The target is a general stress protein from Bacillales: MKEIKSIEDWESVVEQSNEESVFLLKHSSTCPVSAAGYHAFEKFETDIPKYYLVVQASRPLSNEVASDLGIRHESPQLFLLKDGKAVWNASHYSISNSKIKLAVEANG

The starting antibody Fv, numbered sequentially along each chain: VH: QVQLQESGAGLVKPSETLSLTCGVAGGSISPYFWSWIRQPPGKGLEWIGEISSQGYTLYNPSLKSRVTISVDTSKSQFSLKLSSVTAADTAVYYCARIVYGDYDSNYFDYWGQGTLVTVSS VL: DIQMTQSPSILSASVGDRVTITCRASQSIGNYLAWYQQKPGKAPTLVIYDATSLQSGVPSRFSGTESGTEFTLTISSLQPDDFATYYCQQSFSSTITFGQGTKLEIK

A model of the two together, with the target as the first chain:
């Protein structure tokens, strides 16, 4: 997984989503639920590019992602992006291998 | 400091549309989420819904069929319309900013003063 | 929707008392809970966020706890300025809900 830290990084991820589906994880460095979601997502095997941001390290970026996608901030929060939009998202304990697998199969 | 102020007609006739505007001063409307919350006299708080600075909305399911929230970033304003009102919609209406904390819960850090809207003939 | 139930509905206390107000969620909400203070004719003001974190400028006599689906707001030594109505609020679900309120009034 590749960390993004800047608005410019985010703009590149959005641009890439116009060509292929991408994942973005909002990870909280202070939350045990976020650690579990991070590990589940990290272990998930896929050819879809995986990105993450650390909320505490990149709050302006985290706010911009929420604004651009129109989905209120939660953490942990995982997005499947396509054409600059979140076609699927999950938060908290919904970030699991089985649910990520279903999202890839449905949206892909 | 961010300041929010509600404005609009304080009296609305039954079956008509309640319309309010929240002005945002001392800060940027982007990239935050903004909410309307109401409180009937002597009663508790009810979340009506929210809007992003880009115009994406989410509404309380109990009100969704009657609610429209919109945003005008050039005027630093967002608005509420509630259609087909009845006496049950008489309440103090607040606008508020949604933020999140270090452990990522969402809460309201700035509130307007509130404005009473009475639904009466 | 997640229901938030506060108890008691009304709490009578004296200056200097230690008081505790309880909020129970209808399901697990983690630490996605905030507490607000509201005085008559005024908007609510934030006291606690993330279940236990004290908002800047709020006196240290206020504290929050979390145990399972039960959350508390405690005022260790009640001051005259603390007589108000208190609301809890969850944000675990996309639909934000509040408790029905606890009125803290002078004995």

All structures here are computer models, and the binding outcomes drawn from them are predictions, not measurements.

VL Gly30, in CDR-L1, has no lasting contact with the target. What does Gly30Arg do?

The change is computed to be favorable, and this variant becomes the baseline for the next step. The arginine lies against target Val33 and hydrogen-bonds to target His92. Its reach probably adds enough to outweigh hydrogen bonds lost by VH Asp104 and VL Tyr32.

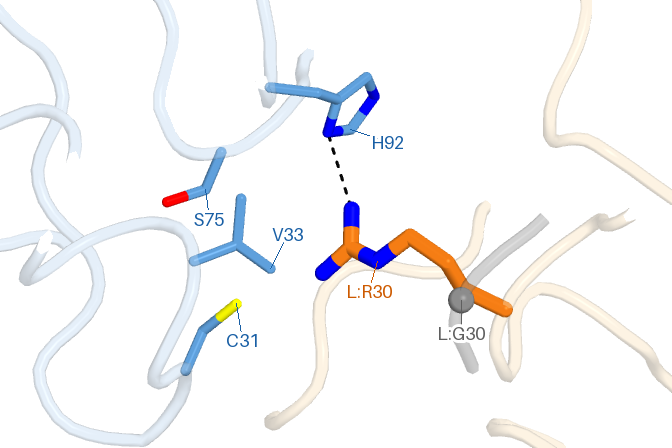
VL Gly30Arg, with the old residue in gray, the new one in orange, and target Cys31, Val33, Ser75 and His92 in blue. Throughout, dashed lines are the polar contacts of just the one model drawn; the text follows the consensus of the predictions, so the two can differ.

In CDR-H3, VH Asp102 forms a salt bridge with target Arg59 and backbone hydrogen bonds to target Thr30 and Gln56. How does Asp102Tyr compare?

It is inferior by the score, so aspartate stays. Tyrosine rests against target Gln56 and makes a backbone hydrogen bond to Arg59, but a neutral ring cannot form the salt bridge, which likely explains the setback.

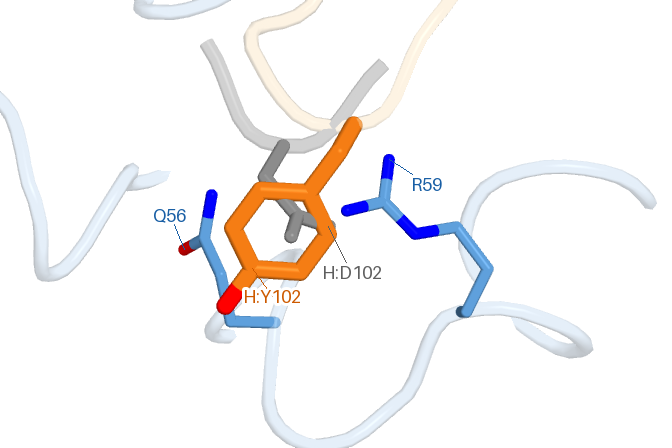
VH Asp102Tyr beside target Gln56 and Arg59.

VH Phe33, in CDR-H1, nestles against target Ala66, Gly70, Ile71 and Arg72. What follows when Phe33Tyr adds a hydroxyl?

The variant is expected to be a much weaker binder and is dropped. It cannot be placed reliably on the target, so its contacts are unknown. The ring may sit too snugly to accommodate an extra polar group.

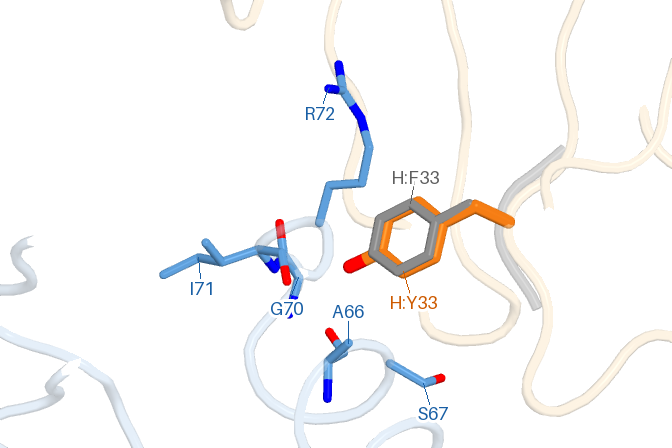
VH Phe33Tyr laid onto the baseline pose, with target Ala66, Ser67, Gly70, Ile71 and Arg72.

What comes of VH Ser52His, at a CDR-H2 position that only grazes target Ser67 and Gly70?

This step is computed to be strongly unfavorable, and serine remains. No dependable model of the complex emerges, though one possibility is that histidine's ring is too large for the gap.

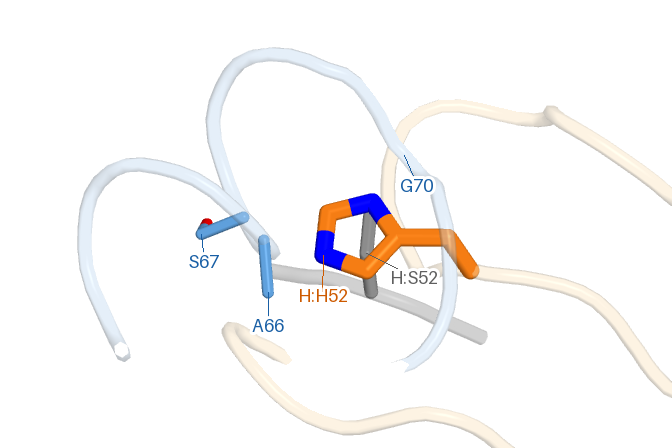
VH Ser52His near target Ala66, Ser67 and Gly70.

VH Gly101, in CDR-H3, makes slight contact with target Arg59. How does Gly101Leu fare?

By the score it is far inferior, leaving the baseline unchanged. Its position on the target is too uncertain to read contacts from. Glycine permits backbone shapes and close approaches that leucine does not, and the loop may need either.

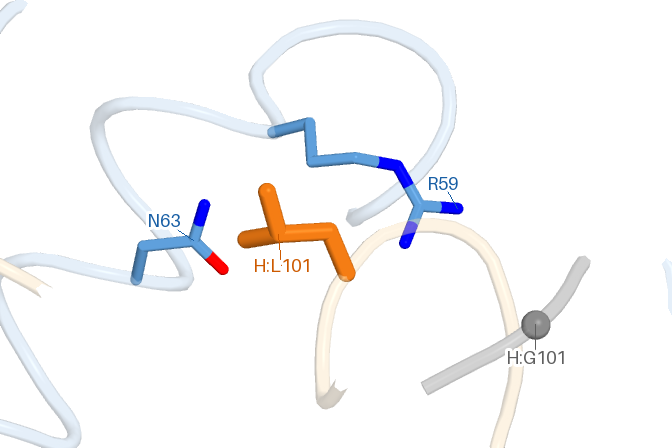
VH Gly101Leu superimposed on the baseline pose, with target Arg59 and Asn63.

In CDR-L3, VL Ser93 just brushes target Arg72. What is the effect of Ser93Trp?

A much weaker binder is expected, so the change is discarded. The modelling settles on no trustworthy arrangement. Crowding by the large indole is plausible, but there are no contacts to confirm it.

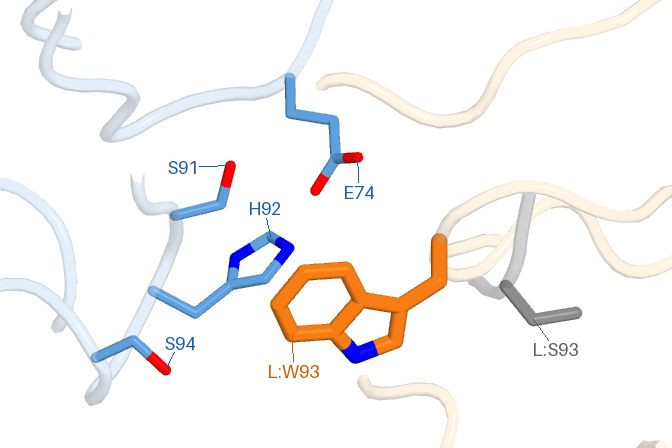
VL Ser93Trp with target Glu74, Ser91, His92 and Ser94.

VH Ile98, in CDR-H3, touches target Arg72 only lightly in the baseline. What happens with Ile98Leu?

Leucine is superior by the score and is carried forward. It packs against target Arg72, suggesting that moving the side chain's branch point improves the fit. Elsewhere, VH Tyr100 gains a hydrogen bond to target Arg59 and VH Phe33 meets target Ser67, while VH Asp102, Tyr103 and Asp104 give up contacts, so the effect may not be purely local.

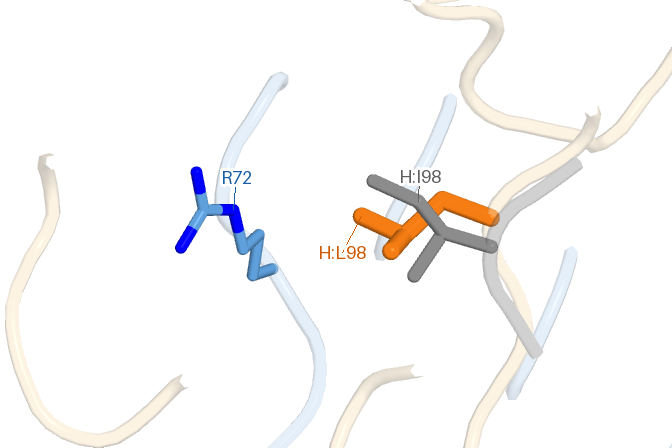
VH Ile98Leu next to target Arg72.

VH Gln54, in CDR-H2, skims target Ser67 and Asp68. Where does Gln54Val leave the design?

The variant is expected to be a stronger binder and becomes the baseline. Valine sits against target Asp68, perhaps because a compact side chain settles there more readily than a flexible glutamine. VH Asp102 and Tyr103 also recover contacts with target Gln56 and Thr30, although CDR-L1 loses some with target His92.

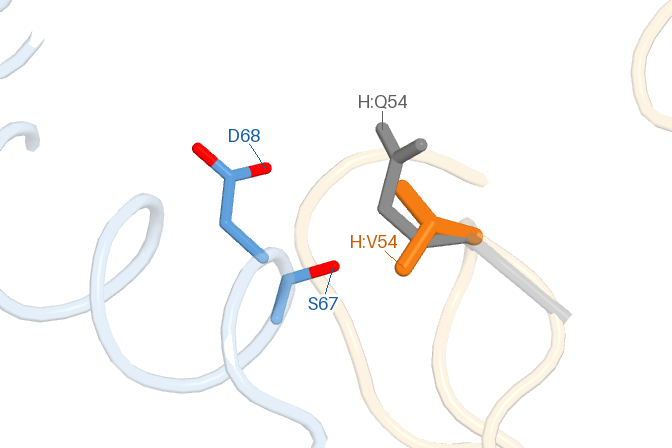
VH Gln54Val alongside target Ser67 and Asp68.

Next door, VH Ser53 hydrogen-bonds to target Ser67 through both backbone and side chain. What does Ser53Ile bring?

The change is computed to be unfavorable and is not kept. Isoleucine scarcely reaches target Ser67, and VH Phe33 and Ser52 lose their hold on that residue too. The small hydroxyl-bearing side chain seems to support a local network of contacts.

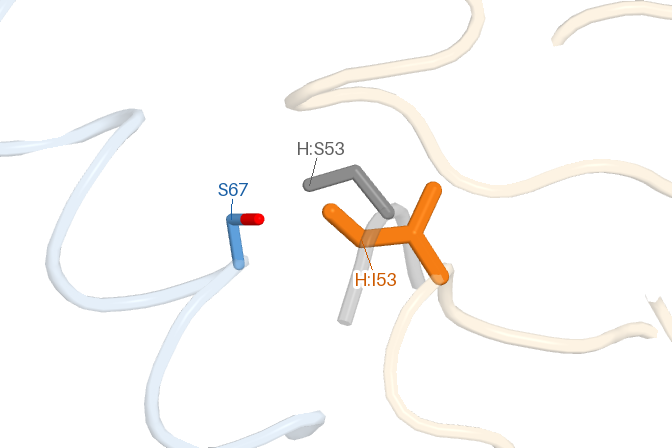
VH Ser53Ile with target Ser67.

VH Tyr32, in CDR-H1, has only marginal contact with target Ser67. How does the design respond to Tyr32Arg?

It is far inferior by the score, and tyrosine is retained. Arginine finds no steady partner, while its neighbors VH Pro31 and Phe33 lose contact with target Asn63 and Ser67, respectively, and CDR-H2 contacts shift. The aromatic ring may help shape its loop.

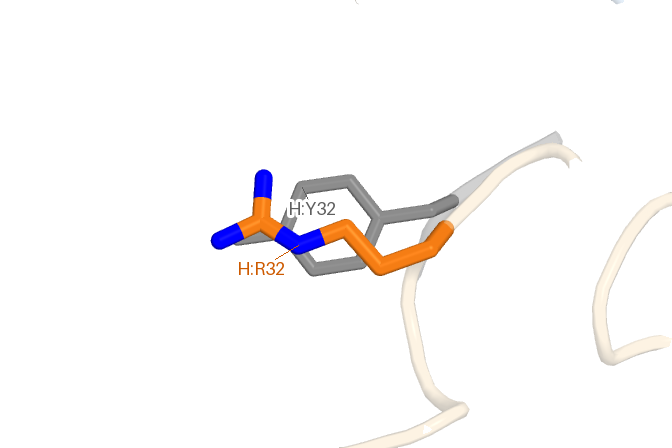
VH Tyr32Arg, with the baseline binder laid onto the new pose and no target residue close enough to draw.

VL Arg30 now lies against target Val33 and hydrogen-bonds to target His92 and the backbone of target Ser75. What results from Arg30Ile?

The step is computed to be strongly unfavorable, so arginine stays. Isoleucine still meets target Val33, but its side chain cannot form hydrogen bonds, which suggests that packing alone is not enough. VH contacts with target Asn63 and Ser67 also fall away.

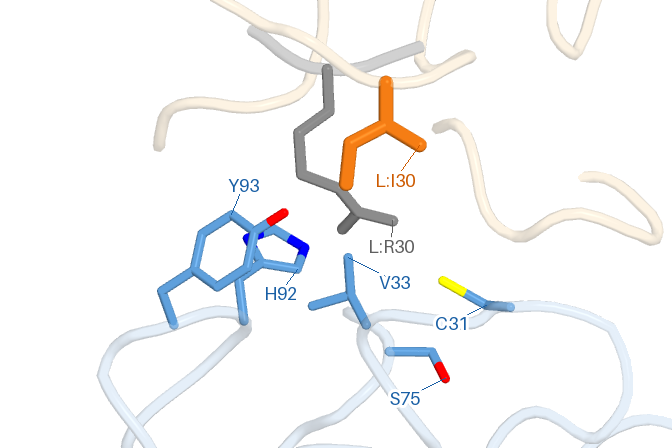
VL Arg30Ile among target Cys31, Val33, Ser75, His92 and Tyr93.

What if VL Arg30Phe puts an aromatic ring where arginine engages target Val33, Ser75 and His92?

This variant is expected to be a weaker binder, and the baseline holds. The ring contacts target Val33 and Tyr93, apparently without making up for arginine's hydrogen bonds. The same VH contacts are lost.

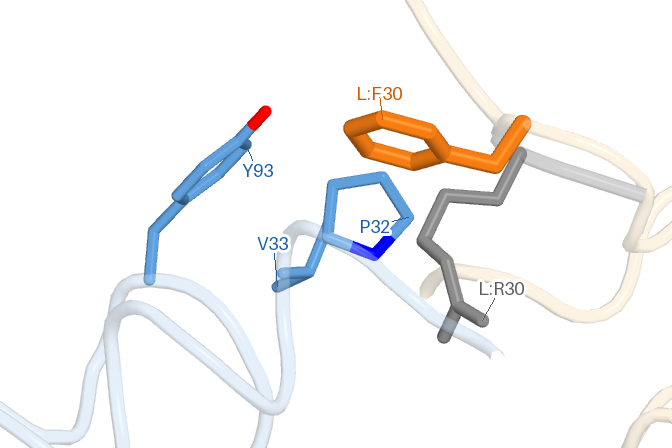
VL Arg30Phe, with the baseline binder laid onto the new pose, near target Pro32, Val33 and Tyr93.

How does VL Arg30Tyr compare with that same arginine and its contacts to target Val33, Ser75 and His92?

By the score, tyrosine is far inferior and is set aside. It packs with target Val33 and Tyr93 and hydrogen-bonds to the latter, but arginine's hydrogen bonds and those VH contacts are again missing. These losses probably matter, though the contacts do not explain why it falls further than phenylalanine.

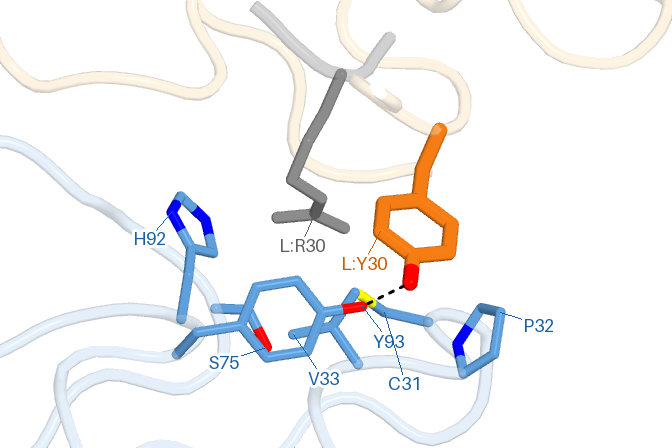
VL Arg30Tyr with target Cys31, Pro32, Val33, Ser75, His92 and Tyr93.

VL Phe92, in CDR-L3, leans on target His92. What does Phe92Tyr do?

The two designs are about level by the score, and the baseline keeps phenylalanine. Tyrosine makes the same contact with target His92, so the ring appears to matter more than the hydroxyl.

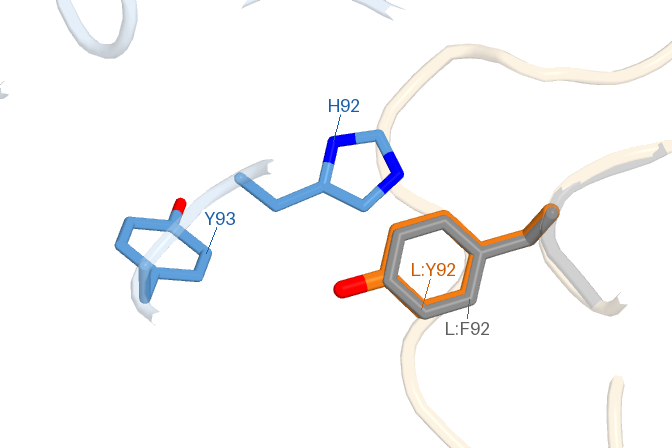
VL Phe92Tyr beside target His92 and Tyr93.

VH Tyr103, in CDR-H3, rests on target Thr30. How does Tyr103Trp turn out?

The change is computed to be unfavorable, and tyrosine stays. The larger ring still meets target Thr30 and gains no new partner. VH Ser53 loses its backbone hydrogen bond to target Ser67, but the contacts offer no clear local cause.

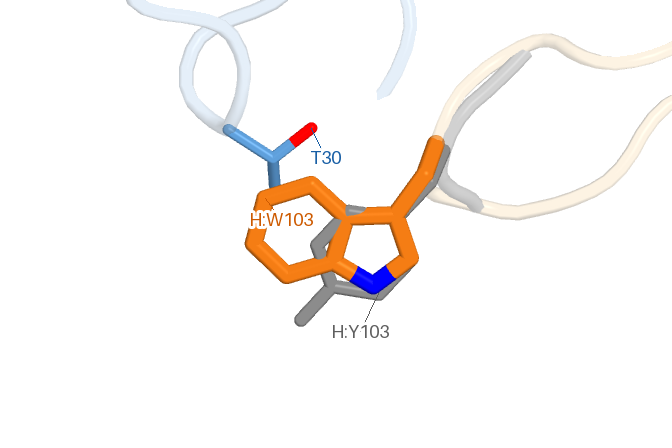
VH Tyr103Trp against target Thr30.

The best design overall combines VL Gly30Arg, VH Ile98Leu and VH Gln54Val, and is expected to be a much stronger binder than the start, with a confidently modelled interface: VH: QVQLQESGAGLVKPSETLSLTCGVAGGSISPYFWSWIRQPPGKGLEWIGEISSVGYTLYNPSLKSRVTISVDTSKSQFSLKLSSVTAADTAVYYCARLVYGDYDSNYFDYWGQGTLVTVSS VL: DIQMTQSPSILSASVGDRVTITCRASQSIRNYLAWYQQKPGKAPTLVIYDATSLQSGVPSRFSGTESGTEFTLTISSLQPDDFATYYCQQSFSSTITFGQGTKLEIK

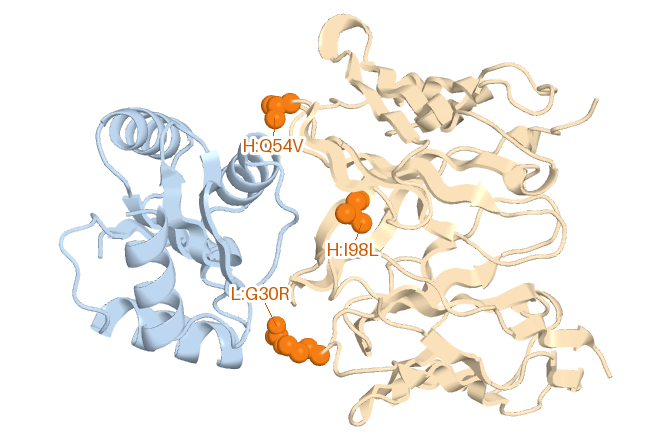
The final complex, with the target in pale blue, the binder in pale orange, and the side chains that differ from the start as orange spheres.

Against this target, the predictions favor a binder that engages its Arg59 and Arg72 closely. Target Arg59 is best served by an acidic residue at VH 102, alongside packing and hydrogen bonds from VH Tyr100. Target Arg72 takes a salt bridge from VH Glu50 and nonpolar packing from VH Phe33, VH Leu98 and VL Ile96, while VH Asp104 and Asn106 hydrogen-bond to neighboring target His73. Of these binder positions, only VH 33, 98 and 102 are varied, so the other roles rest on modelled contacts alone.

Around target Ser67 and Asp68, the predictions favor small serines at VH 52 and 53 and a compact valine at VH 54. Near target His92, they prefer a long hydrogen-bond donor, arginine, at VL 30 and accept phenylalanine or tyrosine at VL 92. They also favor keeping tyrosine at VH 32 and 103. They argue against a hydroxyl on VH Phe33, nonpolar or aromatic replacements for VL Arg30, and bulk at VH 52, VH 101 or VL 93, where light contact need not mean spare room.